# Side-chain edits in a nanobody designed against an HdeA/HdeB family protein

The target was an HdeA/HdeB family protein: MRKLFWLVGISLVASTSVQAQVELKTYANADGYIDVQKLTCKQLVNTYQEDADFLGVWYSGWYNGLAKKHAINVPRVKENIHQVIVYCKANNDKTIIQAIDAILKSEKKK

The starting nanobody, numbered sequentially along its chain, was: QLQLVETGGGLVKPGGSLRLSCVVSGFDDSAYIDAWVRQAPGKELEWVSSIGDSDGDTYYEDSVKGRFTISTDNAKNTLYLQMSSLKPEDTAVYYCARISLPEAFSGKGFAHWGQGTQVTVSS

Predicted structure:
Amino acid sequence: MRKLFWLVGISLVASTSVQAQVELKTYANADGYIDVQKLTCKQLVNTYQEDADFLGVWYSGWYNGLAKKHAINVPRVKENIHQVIVYCKANNDKTIIQAIDAILKSEKKK
Amino acid sequence: QLQLVETGGGLVKPGGSLRLSCVVSGFDDSAYIDAWVRQAPGKELEWVSSIGDSDGDTYYEDSVKGRFTISTDNAKNTLYLQMSSLKPEDTAVYYCARISLPEAFSGKGFAHWGQGTQVTVSS
């Protein structure tokens, strides 16, 4: 009887592993708002790539717009978004803002 | 406590040059953007130039393009504004300012300002 419960548990775990990606709106409140100050790396890596790119561009626009930076370097912005996603895979407990800060600090060292 | 102190202002004739310095003291382990902002007598604050900490990219207000150059010396924690071909309309108090990444995303805007340095362009 104990062995039967283990077999059933293993089956259920295996079937759920394919469903890692979620839509960005899953993180929104009932009115559809996301507090971008609180979004985590775990949330970023668990959403679809298109939604992760959307968030990356939004943060980039917000930060740079405050400083009147009216142009972007397209390859650098895309690479920075990629680097943030990679950082977040290893740092699930960080906020997205903390991840962006880490990547921009590492770029400065060049 | 982060502090910004501008120096290098003064009286200069039209066509002359000045270099403003902004020495930053205190500790800030965050990424940031630095800016120069000016205020002419009786006018609102006007953004002049920005430089990103991480990328070093520079941006200028149209009226100063080709005449002003923003730069940094990270070893000295110093921001510069090299001003050339100065005109009477460049007369203003010049401020340096910093926005850090956490402060930007708090919605507070530029949180750190110098006290300003006077630039006067007059014959």
């Amino acid at each position: 009887m104990r062995k039967l419960f283990w077999l059933v548990g293993i089956s259920l775990v295996a079937s759920t592993s394919v469903q890692a990606q979620v839509e960005l709106k899953t993180y929104a409140n009932a009115d559809g708002y996301i507090d971008v100050q609180k979004l985590t790396c775990k949330q970023l890596v668990n959403t679809y790539q298109e939604d992760a790119d959307f968030l990356g561009v939004w943060y980039s626009g917000w930060y740079n717009g405050l400083a009147k930076k009216h142009a972007i370097n397209v390859p650098r912005v895309k690479e920075n978004i990629h680097q943030v996603i990679v950082y977040c895979k290893a740092n699930n407990d960080k906020t997205i803002i903390q991840a962006i800060d880490a990547i921009l600090k590492s770029e400065k060292k060049k | 406590q982060l502090q910004l102190v501008e120096t290098g202002g003064g009286l200069v004739k039209p066509g002359g040059s000045l270099r403003l310095s902004c020495v930053v003291s205190g500790f800030d382990d965050s990424a940031y953007i630095d800016a120069w902002v000016r205020q002419a007598p009786g006018k609102e604050l006007e953004w002049v130039s920005s430089i990103g900490d991480s990328d070093g990219d520079t941006y200028y207000e149209d009226s100063v393009k080709g005449r002003f150059t923003i730069s940094t010396d990270n070893a000295k924690n110093t921001l510069y504004l090299q001003m050339s071909s100065l005109k009477p309309e460049d007369t203003a108090v010049y401020y340096c300012a910093r926005i850090s990444l956490p402060e930007a995303f708090s919605g507070k805007g530029f949180a750190h300002w110098g006290q300003g340095t006077q630039v006067t362009v007059s014959s």

All structures and outcomes described here were computed, and none was measured in the laboratory.

## 1. Y32F

In CDR1 of the binder, Y32 formed a backbone hydrogen bond to target Y63. Y32F gave a predicted loss, so the starting sequence remained the working design. The mutant could not be placed reliably on the target. Phenylalanine can make the same backbone bond, so that contact did not explain the cost of removing the hydroxyl.

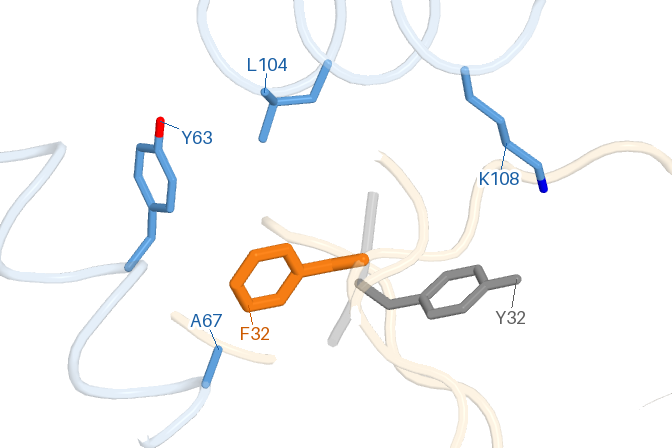
Y32F, with the old side chain in gray, the new one in orange, and target Y63, A67, L104 and K108 in blue. Throughout, dashed lines are the polar contacts of just the one model drawn; the discussion ignores those that don't recur across predictions.

## 2. S54A

S54A altered a CDR2 serine that rested against target L104. Predicted stability was essentially unchanged, and the edit was not kept. Alanine preserved the contact while binder S50 gained packing against target A67, suggesting that the hydroxyl at position 54 was dispensable.

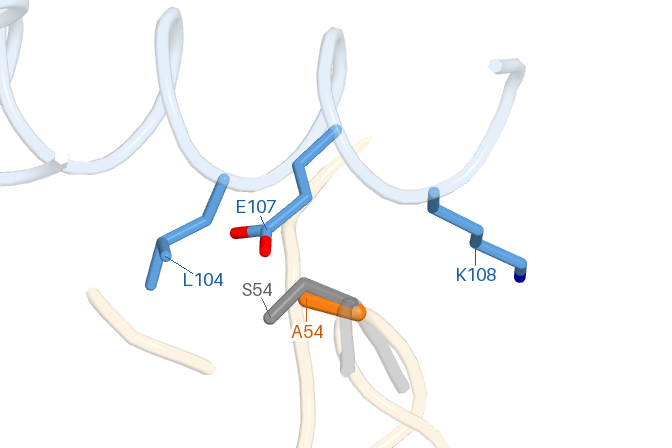
S54A beside target L104, E107 and K108.

## 3. I33L

I33L moved the branch point of a CDR1 side chain that lay against target Y63 and A67. It was predicted to destabilize the complex and was dropped. No dependable pose emerged. Since both residues are hydrophobic and equal in size, shape probably mattered here.

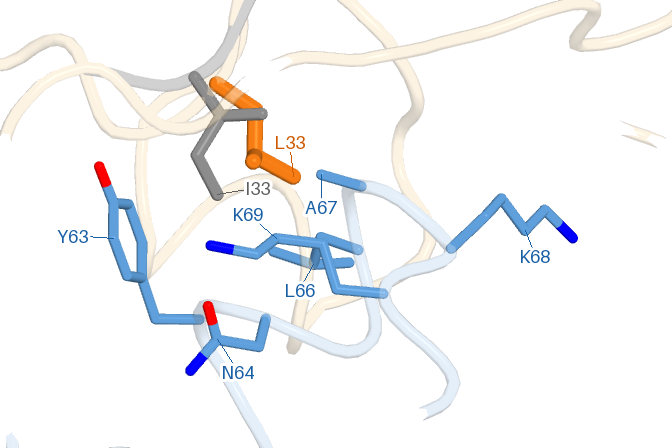
I33L overlaid on the working design's pose, near target Y63, A67 and K69.

## 4. D55G

D55G removed a CDR2 side chain that formed salt bridges with target K69 and R76 and also leaned on R76. The result was a predicted loss, and aspartate stayed. The mutant's placement was uncertain, perhaps because glycine both gave up the charge pairing and loosened the loop.

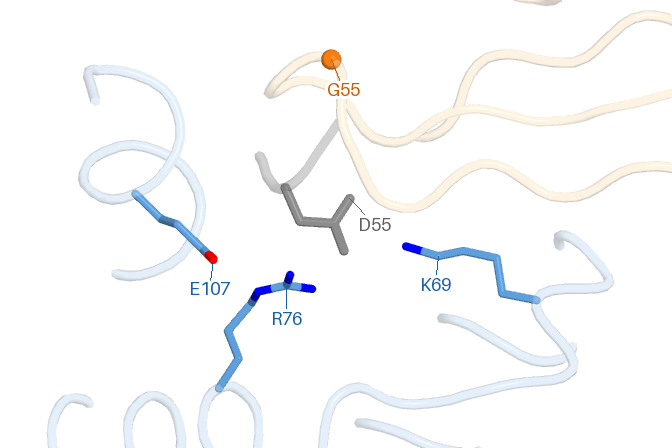
D55G overlaid on the working design's pose, with target K69, R76 and E107.

## 5. D28T

D28T changed a CDR1 residue that had no persistent contact with the target. A predicted gain made this mutant the working design. Threonine also lacked a steady partner, but binder S30 gained a hydrogen bond to target D101, and binder S50 settled against target A67. The benefit was probably indirect, through loop conformation or reduced negative charge.

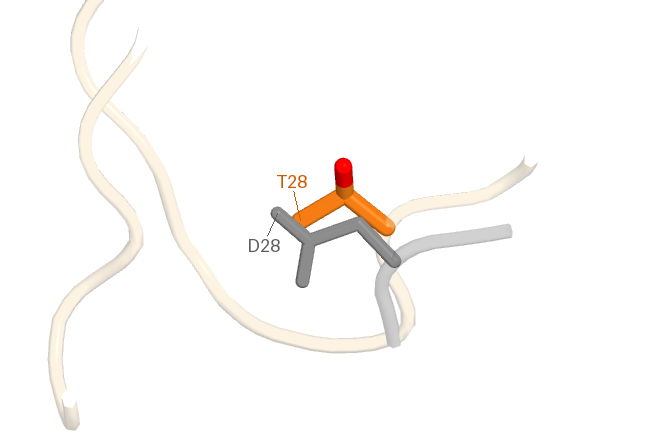
D28T, with no target residue near enough to be drawn.

## 6. S106L

The backbone of S106, in CDR3, hydrogen-bonded to target Q37. S106L brought a predicted loss and was set aside. Leucine only grazed Q37, and its bulk may have shifted the backbone out of bonding position.

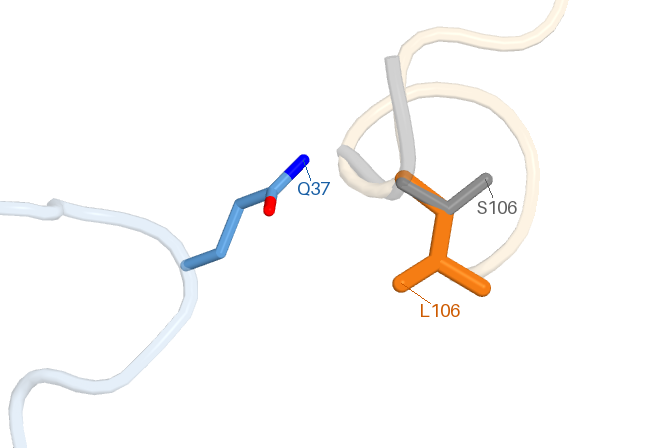
S106L next to target Q37.

## 7. S54G+G107P

This mutant changed binder S54, which touched target L104, and G107 in CDR3, which brushed target Q37 and W62. Together the edits were predicted to destabilize the complex, and neither was retained. G54 made only faint contact with target K108, as did P107 with Q37. Binder A104 gained a backbone hydrogen bond to W62, while binder S30 lost its bond to target D101. Either edit could have disturbed its loop by altering backbone flexibility.

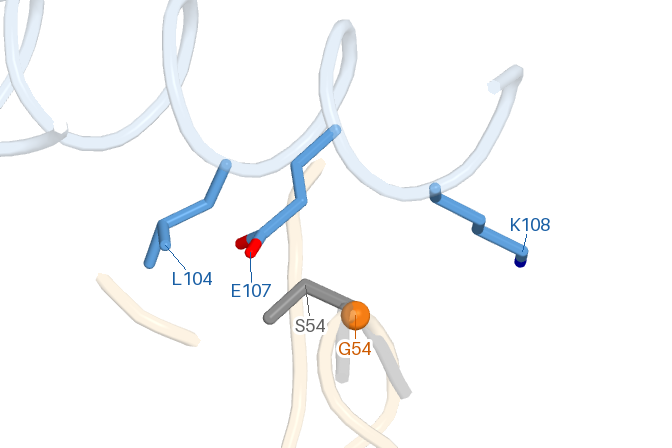
The S54G edit with target L104, E107 and K108.

## 8. S30T

S30T added a methyl group to the CDR1 serine that hydrogen-bonded to target D101. The prediction hardly moved, and serine was kept. Threonine merely skimmed target D101 and K105, which suggested that the hydrogen bond contributed little and was unlikely to explain the benefit of D28T alone.

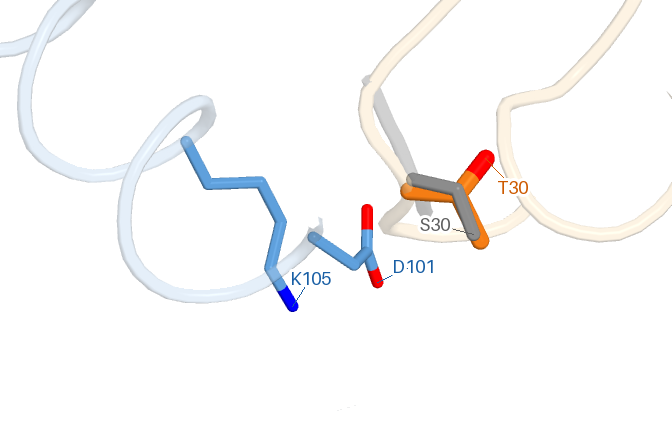
S30T near target D101 and K105.

## 9. Y59L

The binder's Y59, in CDR2, lay against target K69. With Y59L came a predicted loss, leaving the working design unchanged. Leucine still reached K69, but binder S50 lost its packing against target A67. The broad aromatic ring may have supported this patch better than a shorter, branched side chain.

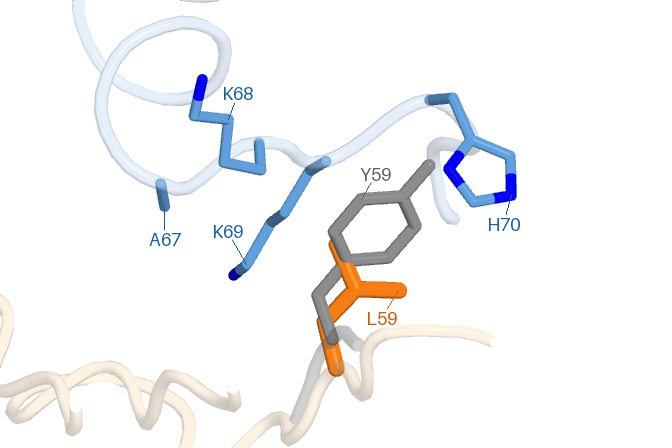
Binder Y59L with target A67, K68, K69 and H70.

## 10. D55V

D55V placed a hydrophobic residue where the binder's aspartate paired with target K69 and R76. The mutant was discarded after a predicted loss. Valine made only a backbone hydrogen bond to R76. Binder D57 picked up a salt bridge to K69, but binder S30 and S54 lost their respective contacts with target D101 and L104. Taken with D55G, this pointed to a preference for negative charge opposite the two basic residues.

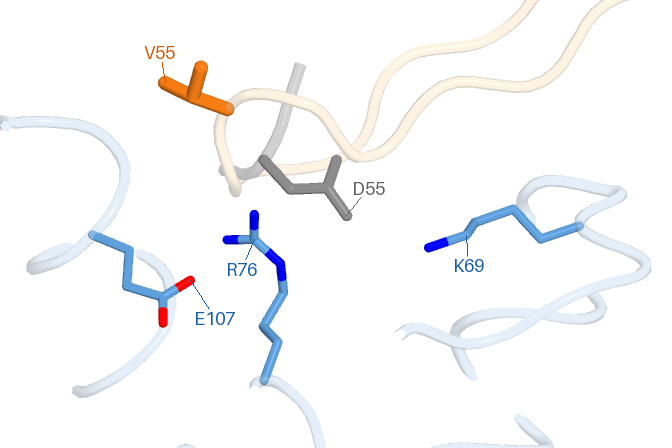
D55V beside target K69, R76 and E107.

## 11. F105I

F105 in CDR3 nestled among target Y59, W62, Y63 and I97, with a backbone hydrogen bond to target Q37. F105I was predicted to destabilize the complex severely and was not adopted. It yielded no reliable pose. Isoleucine probably could not replace a large, flat ring in this mostly aromatic cluster.

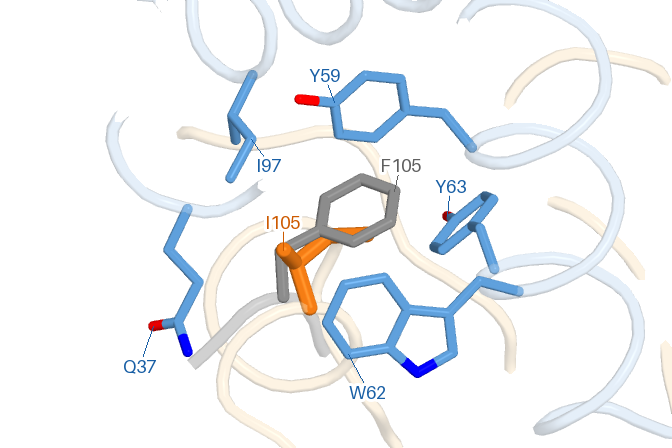
F105I among target Q37, Y59, W62, Y63 and I97.

## 12. S100D+L101F

Of these two CDR3 residues, S100 had no steady partner, whereas L101 contacted target Y63, I97, I100, D101 and L104. S100D+L101F produced a large predicted gain and became the working design.

F101 kept the same partners, and D100 lightly touched Y63. Binder S54, D55 and Y59 gained packing against target E107, R76 and A71, respectively, while binder S30 lost its bond to D101 and binder F105 its contact with Y63. The larger ring plausibly filled the mostly hydrophobic patch between target helices more completely, but neither edit was tested alone, so the credit belonged to the pair.

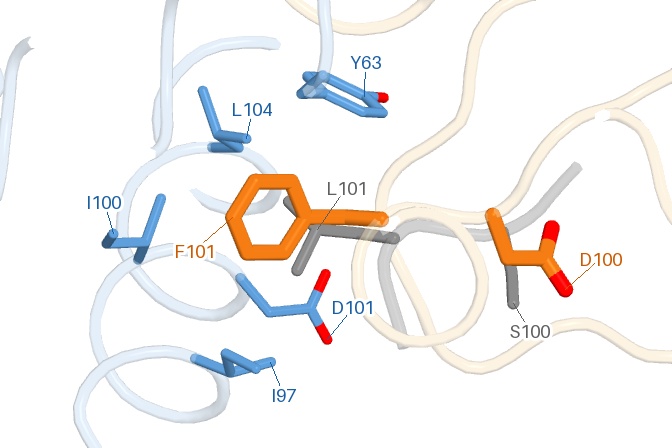
S100D+L101F with target Y63, I97, I100, D101 and L104.

## 13. I33L

I33L was tried again, with binder I33 now touching target Y63, A67 and K69 and bonding to Y63 through its backbone. This time the predicted loss was large, and isoleucine remained. The pose was again unresolved. Losses in both backgrounds suggested that the site suited isoleucine's branching close to the backbone.

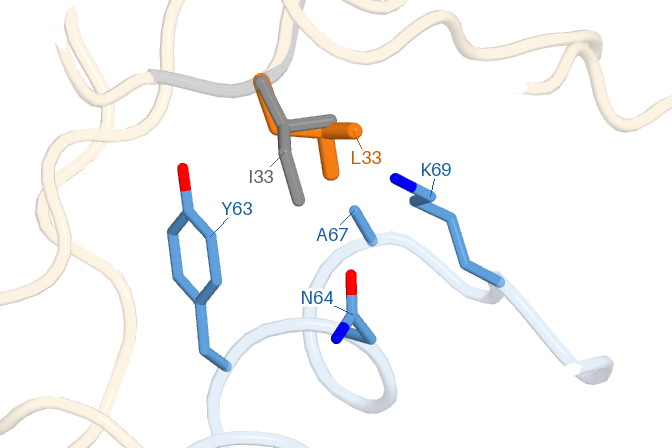
I33L overlaid on the working design's pose, with target Y63, N64, A67 and K69.

## 14. A104D+F110Y

In CDR3, A104 sat against target Y63 and made a backbone hydrogen bond to target W62, while F110 contacted target A67. A104D+F110Y was predicted to destabilize the complex greatly, and both edits were dropped. The mutant could not be positioned with confidence. Burying a new carboxylate or hydroxyl may have been costly, although their effects could not be separated.

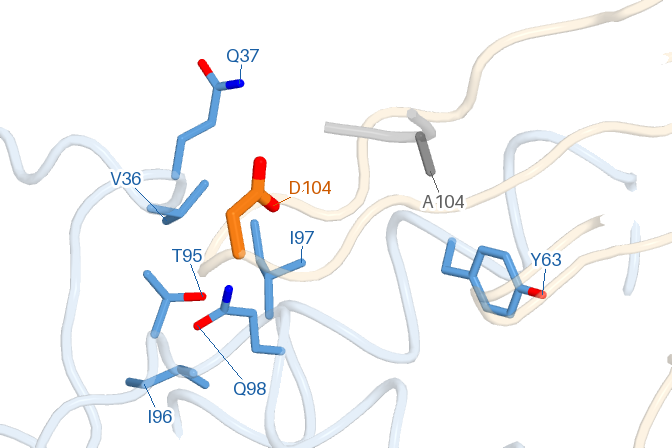
The A104D edit overlaid on the working design's pose, near target V36, Q37, Y63 and I97.

## 15. D53N

D53N neutralized a CDR2 aspartate that lay against target K108 and formed a salt bridge with it. The edit gave a predicted gain and entered the working design. Asparagine had no lasting target contact. Binder S50 and Y59 gained packing against target K69 and K68, respectively, while binder S54 left target E107 and binder Y59 left target A71. These shifts did not clearly explain the gain, though the loop may have settled more favorably without the charge.

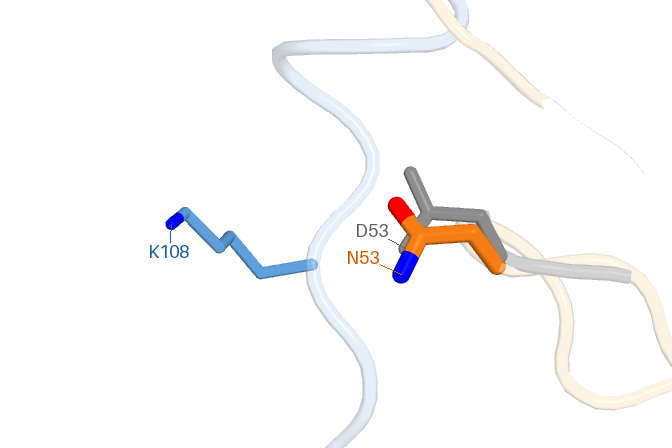
D53N beside target K108.

## 16. A31R

A31 in CDR1 touched target L104 and hydrogen-bonded through its backbone to target D101. A large predicted loss followed A31R, and alanine was retained. No trustworthy pose was obtained. Although arginine could in principle pair with D101, there was probably too little room for it so close to the helix.

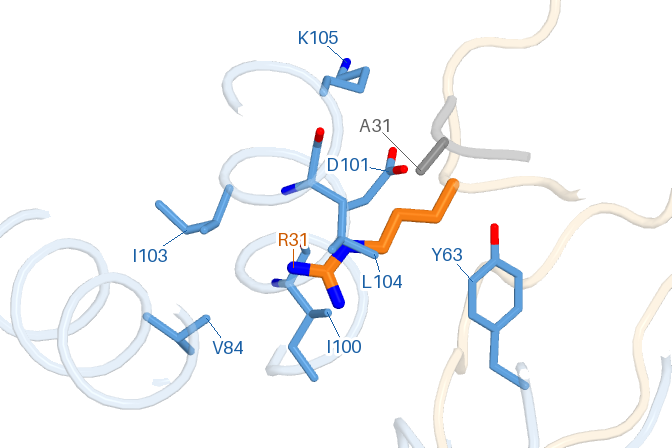
A31R overlaid on the working design's pose, near target I100, D101, L104 and K105.

## The final design and the target's preferences

The best design carried D28T+D53N+S100D+L101F, showed a large predicted gain over the start and had a confidently modelled interface.

Its sequence was: QLQLVETGGGLVKPGGSLRLSCVVSGFTDSAYIDAWVRQAPGKELEWVSSIGNSDGDTYYEDSVKGRFTISTDNAKNTLYLQMSSLKPEDTAVYYCARIDFPEAFSGKGFAHWGQGTQVTVSS

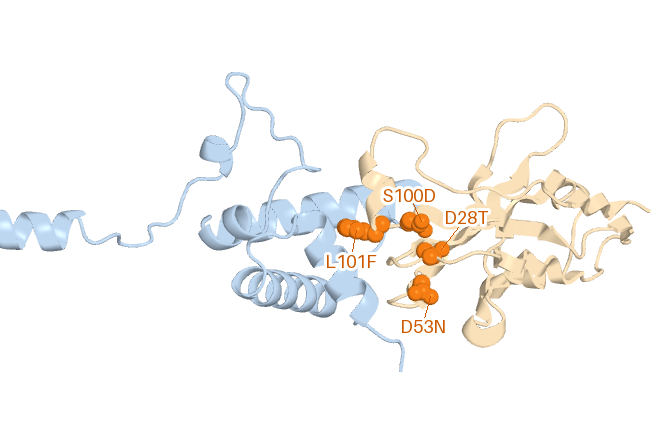
The final complex, with the target in pale blue, the binder in pale orange and side chains that differ from the start as orange spheres.

The predictions favored a hydrophobic core built on binder F101 and F105. F101, introduced together with D100, covered target Y63, I97, I100 and L104, while F105 met target W58, Y59, W62 and I97. In CDR1 they favored isoleucine at 33, tyrosine at 32 and a small residue at 31. In CDR2, acidic D55 and D57 faced target K69 and R76, and the binder's aromatic Y59 lay along the target loop from K68 to H70. Negative charge was not favored everywhere, since neutral residues did better at binder positions 28 and 53, even at the cost of a salt bridge.

The conservative binder edits S30T and S54A were tolerated. The predictions argued against replacing the binder's rings at 59 or 105 with aliphatic side chains, removing its acid at 55, or adding bulk at 31 or 106. They also disfavored the pairs S54G+G107P and A104D+F110Y, and even edits as subtle as Y32F and I33L.